Q: The target is an SRPBCC family protein from Pseudonocardia, possibly just one domain of it: MRIEADETRSFAIPAERVWPLVSVVHGYLDCIPEVIAYETDSADLTAAFDARLKVGPVQWKVPGSAAVTPVVPGREVAVQLTAPKLVLGYEGALSLTDVGAGAVRVGYRGAITCEHAMIARLHFLLRQILVDHVDLVLDGIVGQAERSYQAERALLGRSGAPHRRS

The starting antibody Fv, numbered sequentially along each chain, is: VH: EVQLVQSGAEVKKPGESLRISCKGSGYTFTDWYIEWVRQMPGKGLEWMGDIYPYDSDINYSPSFQGHVTISADKSISTAYLQWSSLKASDTAMYYCARISPLERGGLYYWGQGTLVTVSS VL: DIVMTQTPLSLPVTPGEPASISCKSSQSLWDDLFEEDALTWYLQKPGQSPQLLIYWASNRASGVPDRFSGSGSGTDFTLKISRVEAEDVGVYYCQNQLSIPFTFGQGTKLEIK

A: All structures and binding changes here are computed predictions, unconfirmed by measurement.

Q: Do heavy-chain Y54L and R104K with light-chain F34A and F102M compromise binding relative to the starting design?

A: Yes, severely, in the prediction. Originally, heavy-chain Y54 rests on target R127 and heavy-chain R104 on target W60 and M118. Light-chain F34 lies against target W60, H116 and M118, and light-chain F102 against target A117 and R121. Removing so much packing surface may be the problem, but the variant has no reliable pose to inspect. The starting design remains the parent.

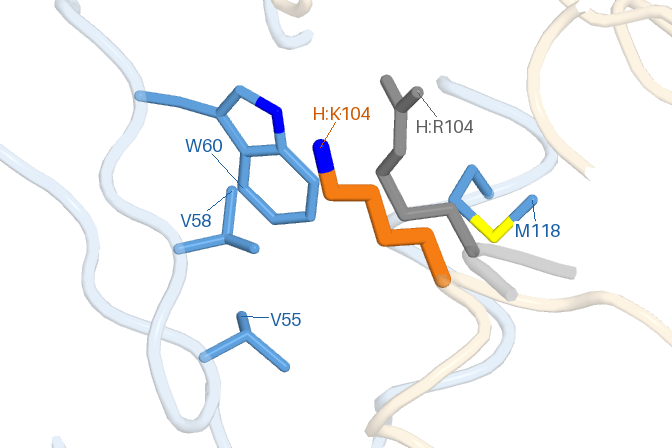
Heavy-chain R104K near target V55, V58, W60 and M118, with the old side chain gray, the new one orange and target residues blue. Dashes in these pictures mark polar contacts in a single prediction; only those that persist from model to model count as bonds in the text.

Q: Predict the consequence of light-chain D32L and F34L for target engagement.

A: Probably much weaker engagement, so both are dropped. In CDR-L1, D32 only grazes target K85, while F34 covers target W60, H116 and M118. The leucines remove a charge and an aromatic ring, but without a dependable pose, neither loss can be singled out.

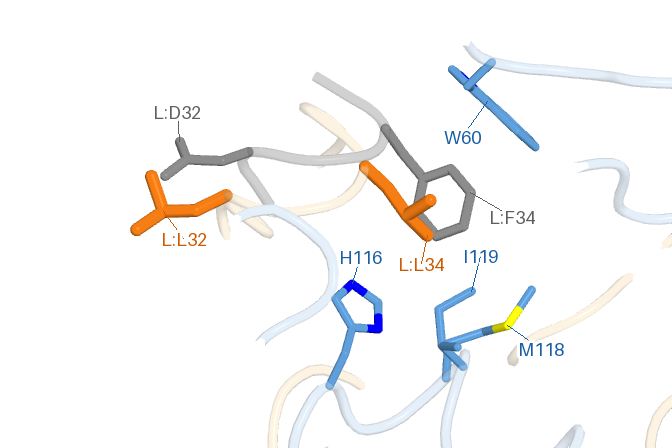
Light-chain F34L and D32L, laid onto the parent's pose, near target W60, H116, M118 and I119.

Q: Is the heavy-chain Y52V and I99Q variant a stronger or weaker binder than the parent?

A: Neither; it is predicted to be about on par, and the parent stays. Valine keeps tyrosine's contact with target H123 but loses its packing and backbone hydrogen bond at target F124. Glutamine loosens the packing on target R121, which also loses its hydrogen bond to light-chain Q97. A new salt bridge from heavy-chain D50 to that arginine may compensate.

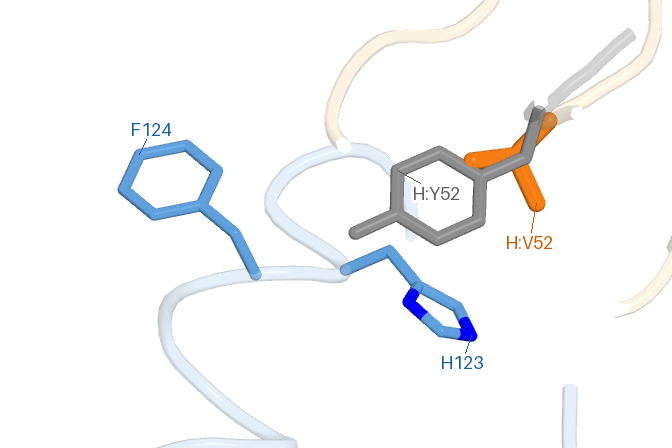
Heavy-chain Y52V near target H123 and F124.

Q: Do heavy-chain Y52F and I99L bring about stronger binding than the parent's?

A: No, predicted binding weakens, and they are discarded. Phenylalanine lacks tyrosine's hydroxyl and keeps only the contact with target H123. Leucine still packs on target R121, while heavy-chain R104 leaves target M118. Valine also gave up target F124, so the difference may be that no new salt bridge appears here.

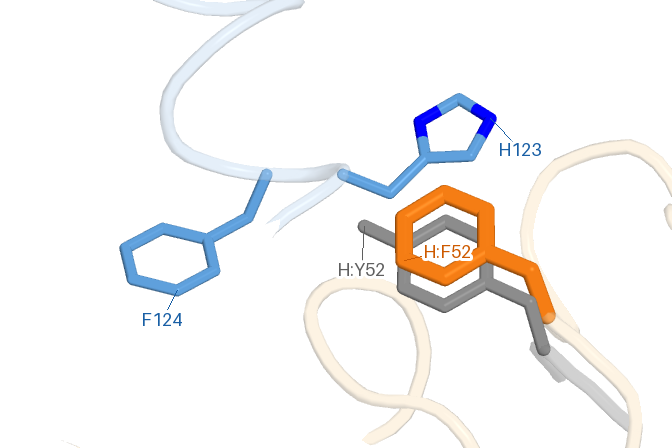
Heavy-chain Y52F near target H123 and F124.

Q: Is it true that heavy-chain Y54F and P101L would leave binding unaffected?

A: No, binding is expected to rise, making this the new parent. Phenylalanine preserves the packing on target R127, which gains a hydrogen bond from heavy-chain Y52. In CDR-H3, proline hardly reached target V55, whereas leucine settles against target V55, G56 and L122. Covering that hydrophobic patch plausibly helps, though the mutations are not tested apart.

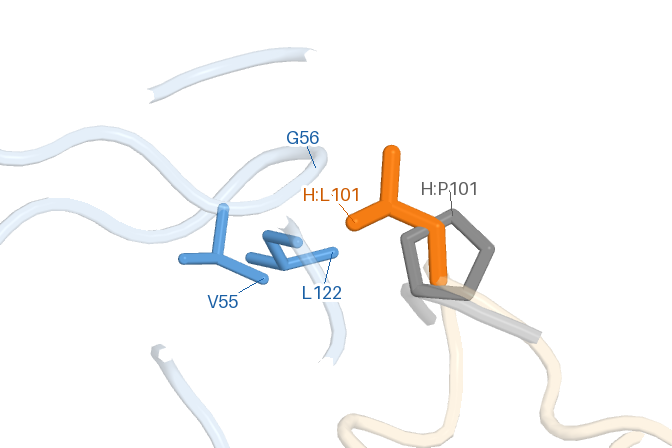
Heavy-chain P101L near target V55, G56 and L122.

Q: Do heavy-chain D31Y, Y52N and L102E with light-chain F34N compromise binding?

A: No, they are a predicted improvement, and all carry forward. Heavy-chain Y31 still packs on target F124, and its backbone now hydrogen-bonds to target H123, as do heavy-chain N52 and the backbone of heavy-chain T30. Position 52 gives up its bonds to target F124 and R127, and heavy-chain E102 loses leucine's contact with target P57. Light-chain N34 trades aromatic packing for a hydrogen bond to target W60. The new polar network may outweigh the losses, but the credit is shared.

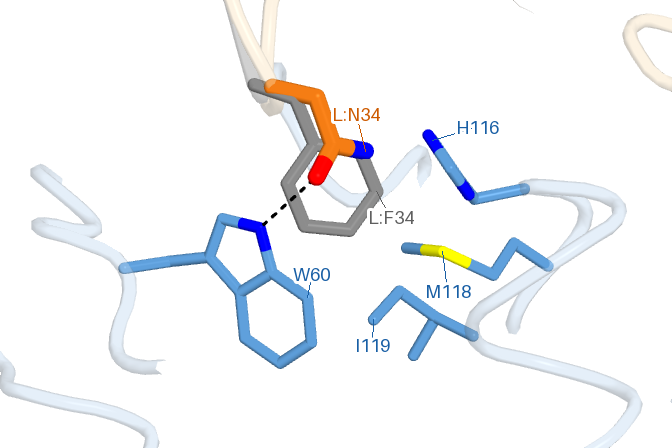
Light-chain F34N near target W60, H116, M118 and I119.

Q: What should heavy-chain G105F and light-chain D31E do to target engagement?

A: Probably nothing, so the parent is retained. Phenylalanine adds packing on target W60, M118 and L122, but glycine's backbone hydrogen bond to target R121 disappears, as does heavy-chain I99's packing there. These changes may cancel. Glutamate preserves aspartate's hydrogen bond and packing with target H116.

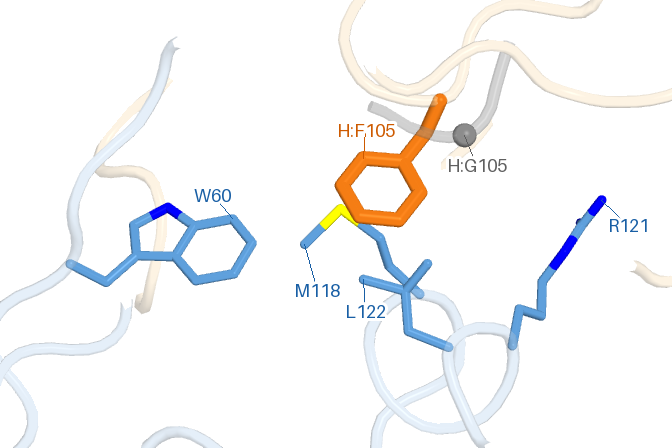
Heavy-chain G105F near target W60, M118, R121 and L122.

Q: Is the light-chain D31L and L33K variant a stronger or weaker binder?

A: Far weaker in the prediction, with no trustworthy pose, and it is set aside. Leucine's side chain cannot reproduce D31's hydrogen bond to target H116. L33 nestles among target W60, K85, L86, H116 and I119, where lysine would bring a positive charge into largely hydrophobic surroundings beside another lysine. Either could be costly.

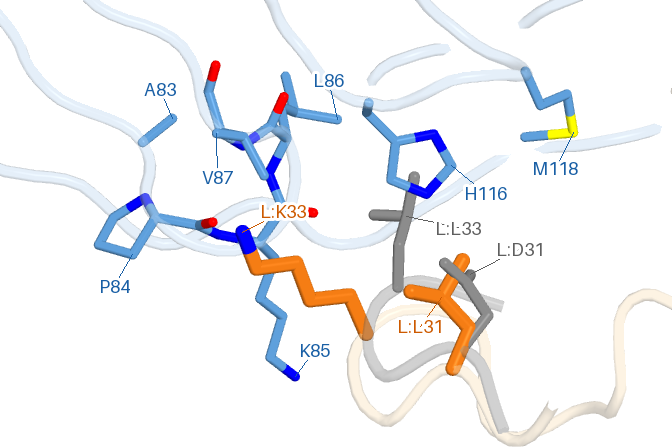
Light-chain L33K and D31L, laid onto the parent's pose, near target K85, L86, H116 and M118.

Q: Do light-chain L33I and L98T bring about stronger binding?

A: No, modelled binding weakens, and the parent stands. Isoleucine keeps most of leucine's contacts but misses target I119, perhaps because it branches closer to the backbone. Position 98 only brushes target A117 either way, although an indirect effect on CDR-L3 remains possible.

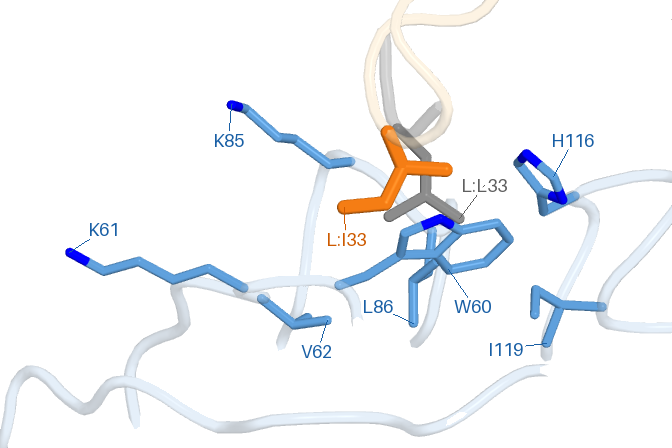
Light-chain L33I near target W60, K85, L86, H116 and I119.

Q: Would light-chain N34D and S99A leave binding unaffected?

A: No, predicted binding drops, so neither is kept. Aspartate retains the hydrogen bond to target W60 and even adds packing, while position 99 stays on the fringe of target A117. The contacts do not explain the decline. Another negative charge in an already acidic CDR-L1 is one possibility.

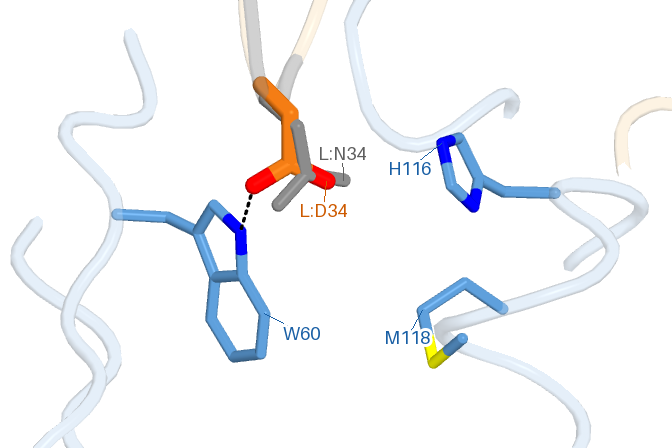
Light-chain N34D near target W60, H116 and M118.

Q: Do light-chain D31N and L98I compromise binding?

A: Yes, heavily, according to the prediction, and both are rejected. No reliable pose emerges. L98 scarcely meets target A117, whereas D31 hydrogen-bonds to target H116. Asparagine has aspartate's shape without its charge, so, given the earlier tolerance of glutamate, a carboxylate may matter here. L98I could still contribute.

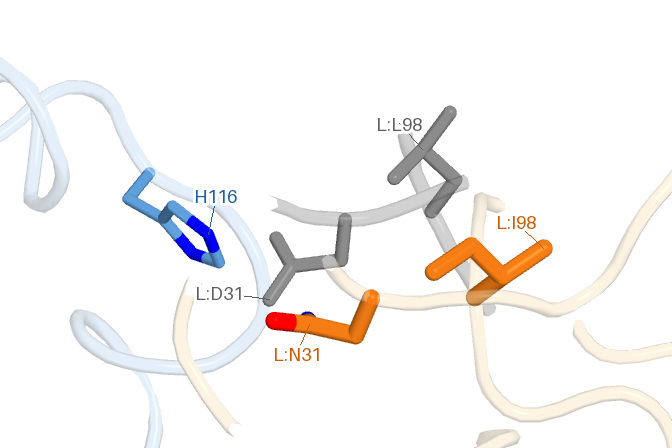
Light-chain D31N and L98I, shown with target H116.

Q: Predict the consequence of heavy-chain F54L and R104K with light-chain D31E and L33F.

A: Probably much weaker engagement, leaving the parent in place. Heavy-chain L54 shifts from target R127 to H123. Heavy-chain K104 loses arginine's packing on target V58 and W60, and heavy-chain G105 loses its bond to target R121. Light-chain E31 still holds target H116, and light-chain F33 extends its reach to target V62 and M118. The larger ring may displace neighboring loops, or the heavy-chain losses may simply dominate.

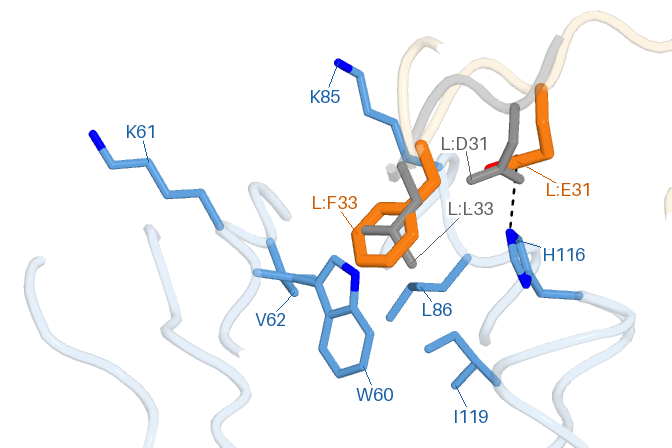
Light-chain L33F and D31E near target W60, V62, K85, L86, H116 and I119.

Q: Is the light-chain N34R and L98F variant stronger or weaker than the parent?

A: Much weaker, as computed, and it goes no further. Arginine replaces a compact hydrogen-bond partner of target W60 with a long, charged one, and phenylalanine adds bulk at the edge of target A117. Crowding is conceivable, but the pose is too uncertain to tell.

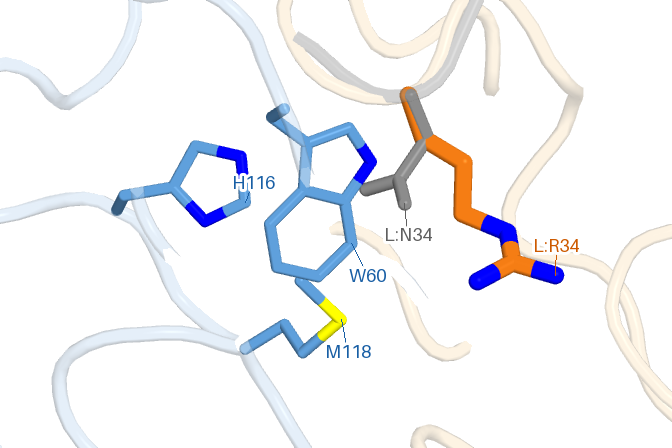
Light-chain N34R near target W60, H116 and M118.

Q: Do heavy-chain D50E and R104Y with light-chain D32W and F102D bring about stronger binding?

A: No, predicted binding weakens sharply, and none is adopted. In the parent, heavy-chain D50 and light-chain D32 only skim target R121 and K85, respectively. Heavy-chain R104 lies on target V58 and W60, and light-chain F102 on target A117 and R121. Aspartate might seem to suit that arginine, but it removes the ring packed against it. With no credible pose, the cause stays open.

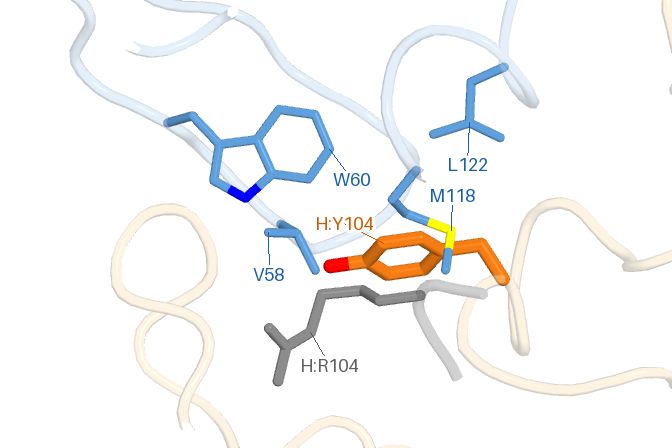
Heavy-chain R104Y near target V58, W60, M118 and L122.

Q: Is it true that heavy-chain Y31N and G105F with light-chain D37N and F102W would leave binding unaffected?

A: Yes, essentially unaffected in the prediction, so the parent continues. Heavy-chain N31 still touches target F124, but the hydrogen bonds from heavy-chain positions 30, 31 and 52 to target H123 vanish. Heavy-chain F105 again swaps a bond to target R121 for packing on target W60, M118 and L122, perhaps offsetting that. Light-chain W102 keeps the contacts with target A117 and R121, and light-chain position 37 makes no lasting contact before or after.

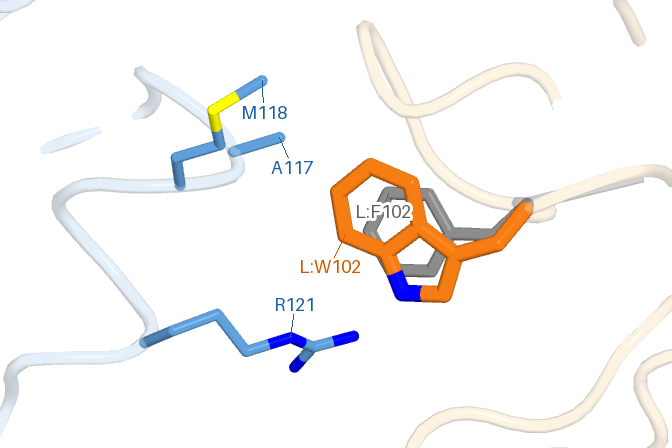
Light-chain F102W near target A117, M118 and R121.

Q: Do light-chain I100R and P101V compromise binding?

A: No, they are a predicted improvement and are kept. Neither original CDR-L3 residue has a steady target contact, nor does the valine. The arginine packs on target R121 and hydrogen-bonds to it through the backbone, despite their like charges. Heavy-chain D50 gains a salt bridge to target R121, and such nearby acids may ease the repulsion. Heavy-chain G105's bond to target R121 and light-chain packing on target M118 and A117 are lost. Replacing proline may also help by freeing the loop.

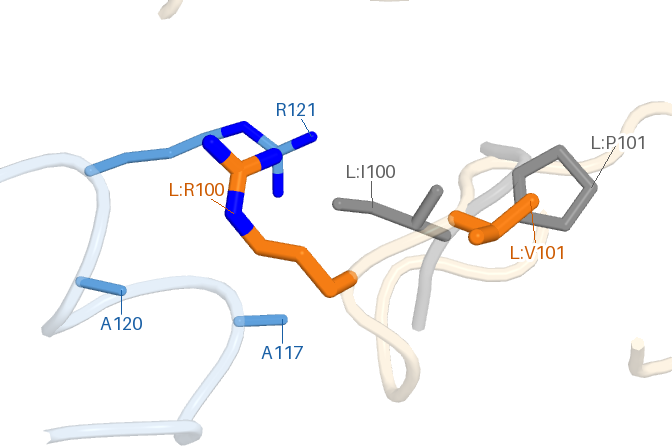
Light-chain I100R and P101V near target A117, A120 and R121.

Q: Which design is best overall?

A: This latest one, predicted to bind far better than the start, with a confidently modelled interface. It carries heavy-chain D31Y, Y52N, Y54F, P101L and L102E, and light-chain F34N, I100R and P101V.

Its sequence is: VH: EVQLVQSGAEVKKPGESLRISCKGSGYTFTYWYIEWVRQMPGKGLEWMGDINPFDSDINYSPSFQGHVTISADKSISTAYLQWSSLKASDTAMYYCARISLEERGGLYYWGQGTLVTVSS VL: DIVMTQTPLSLPVTPGEPASISCKSSQSLWDDLNEEDALTWYLQKPGQSPQLLIYWASNRASGVPDRFSGSGSGTDFTLKISRVEAEDVGVYYCQNQLSRVFTFGQGTKLEIK

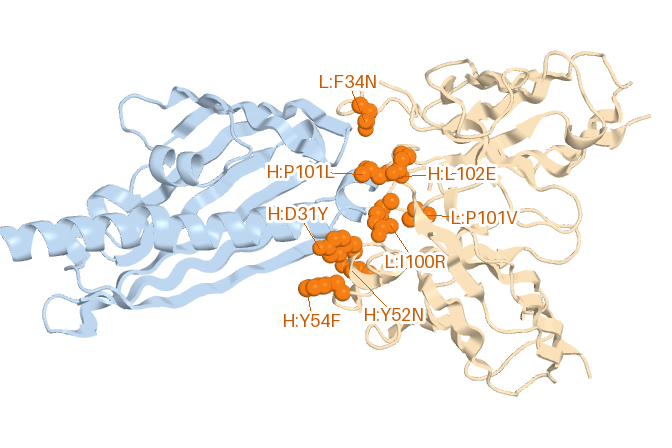
The final complex, with the target pale blue, the binder pale orange and side chains that differ from the start as orange spheres.

Q: What does this target want from a binder?

A: The predictions favor surrounding target R121 with acids at heavy-chain E35 and D50, and with packing from heavy-chain Y33 and I99 and light-chain R100 and F102. Target H123 suits hydrogen bonds from heavy-chain N52 and the CDR-H1 backbone, while target F124 takes aromatic packing from heavy-chain Y31 and W32. Target R127 pairs with heavy-chain F54's ring and D55's charge, and target V55 and L122 suit the hydrophobic heavy-chain L101.

In CDR-L1, they favor an acid at position 31 for target H116, leucine at 33 among target W60, K85, L86 and I119, and a small neutral amide at 34 for target W60.

They argue against neutralizing light-chain D31, replacing light-chain L33, charging light-chain position 34, or losing the rings at heavy-chain 54 and light-chain 102. Replacing heavy-chain R104 also always accompanies large predicted losses, although it makes no clear contact in the final complex. Extra bulk at heavy-chain 105 shows no net gain. Because every trial combines mutations, these preferences remain inferences.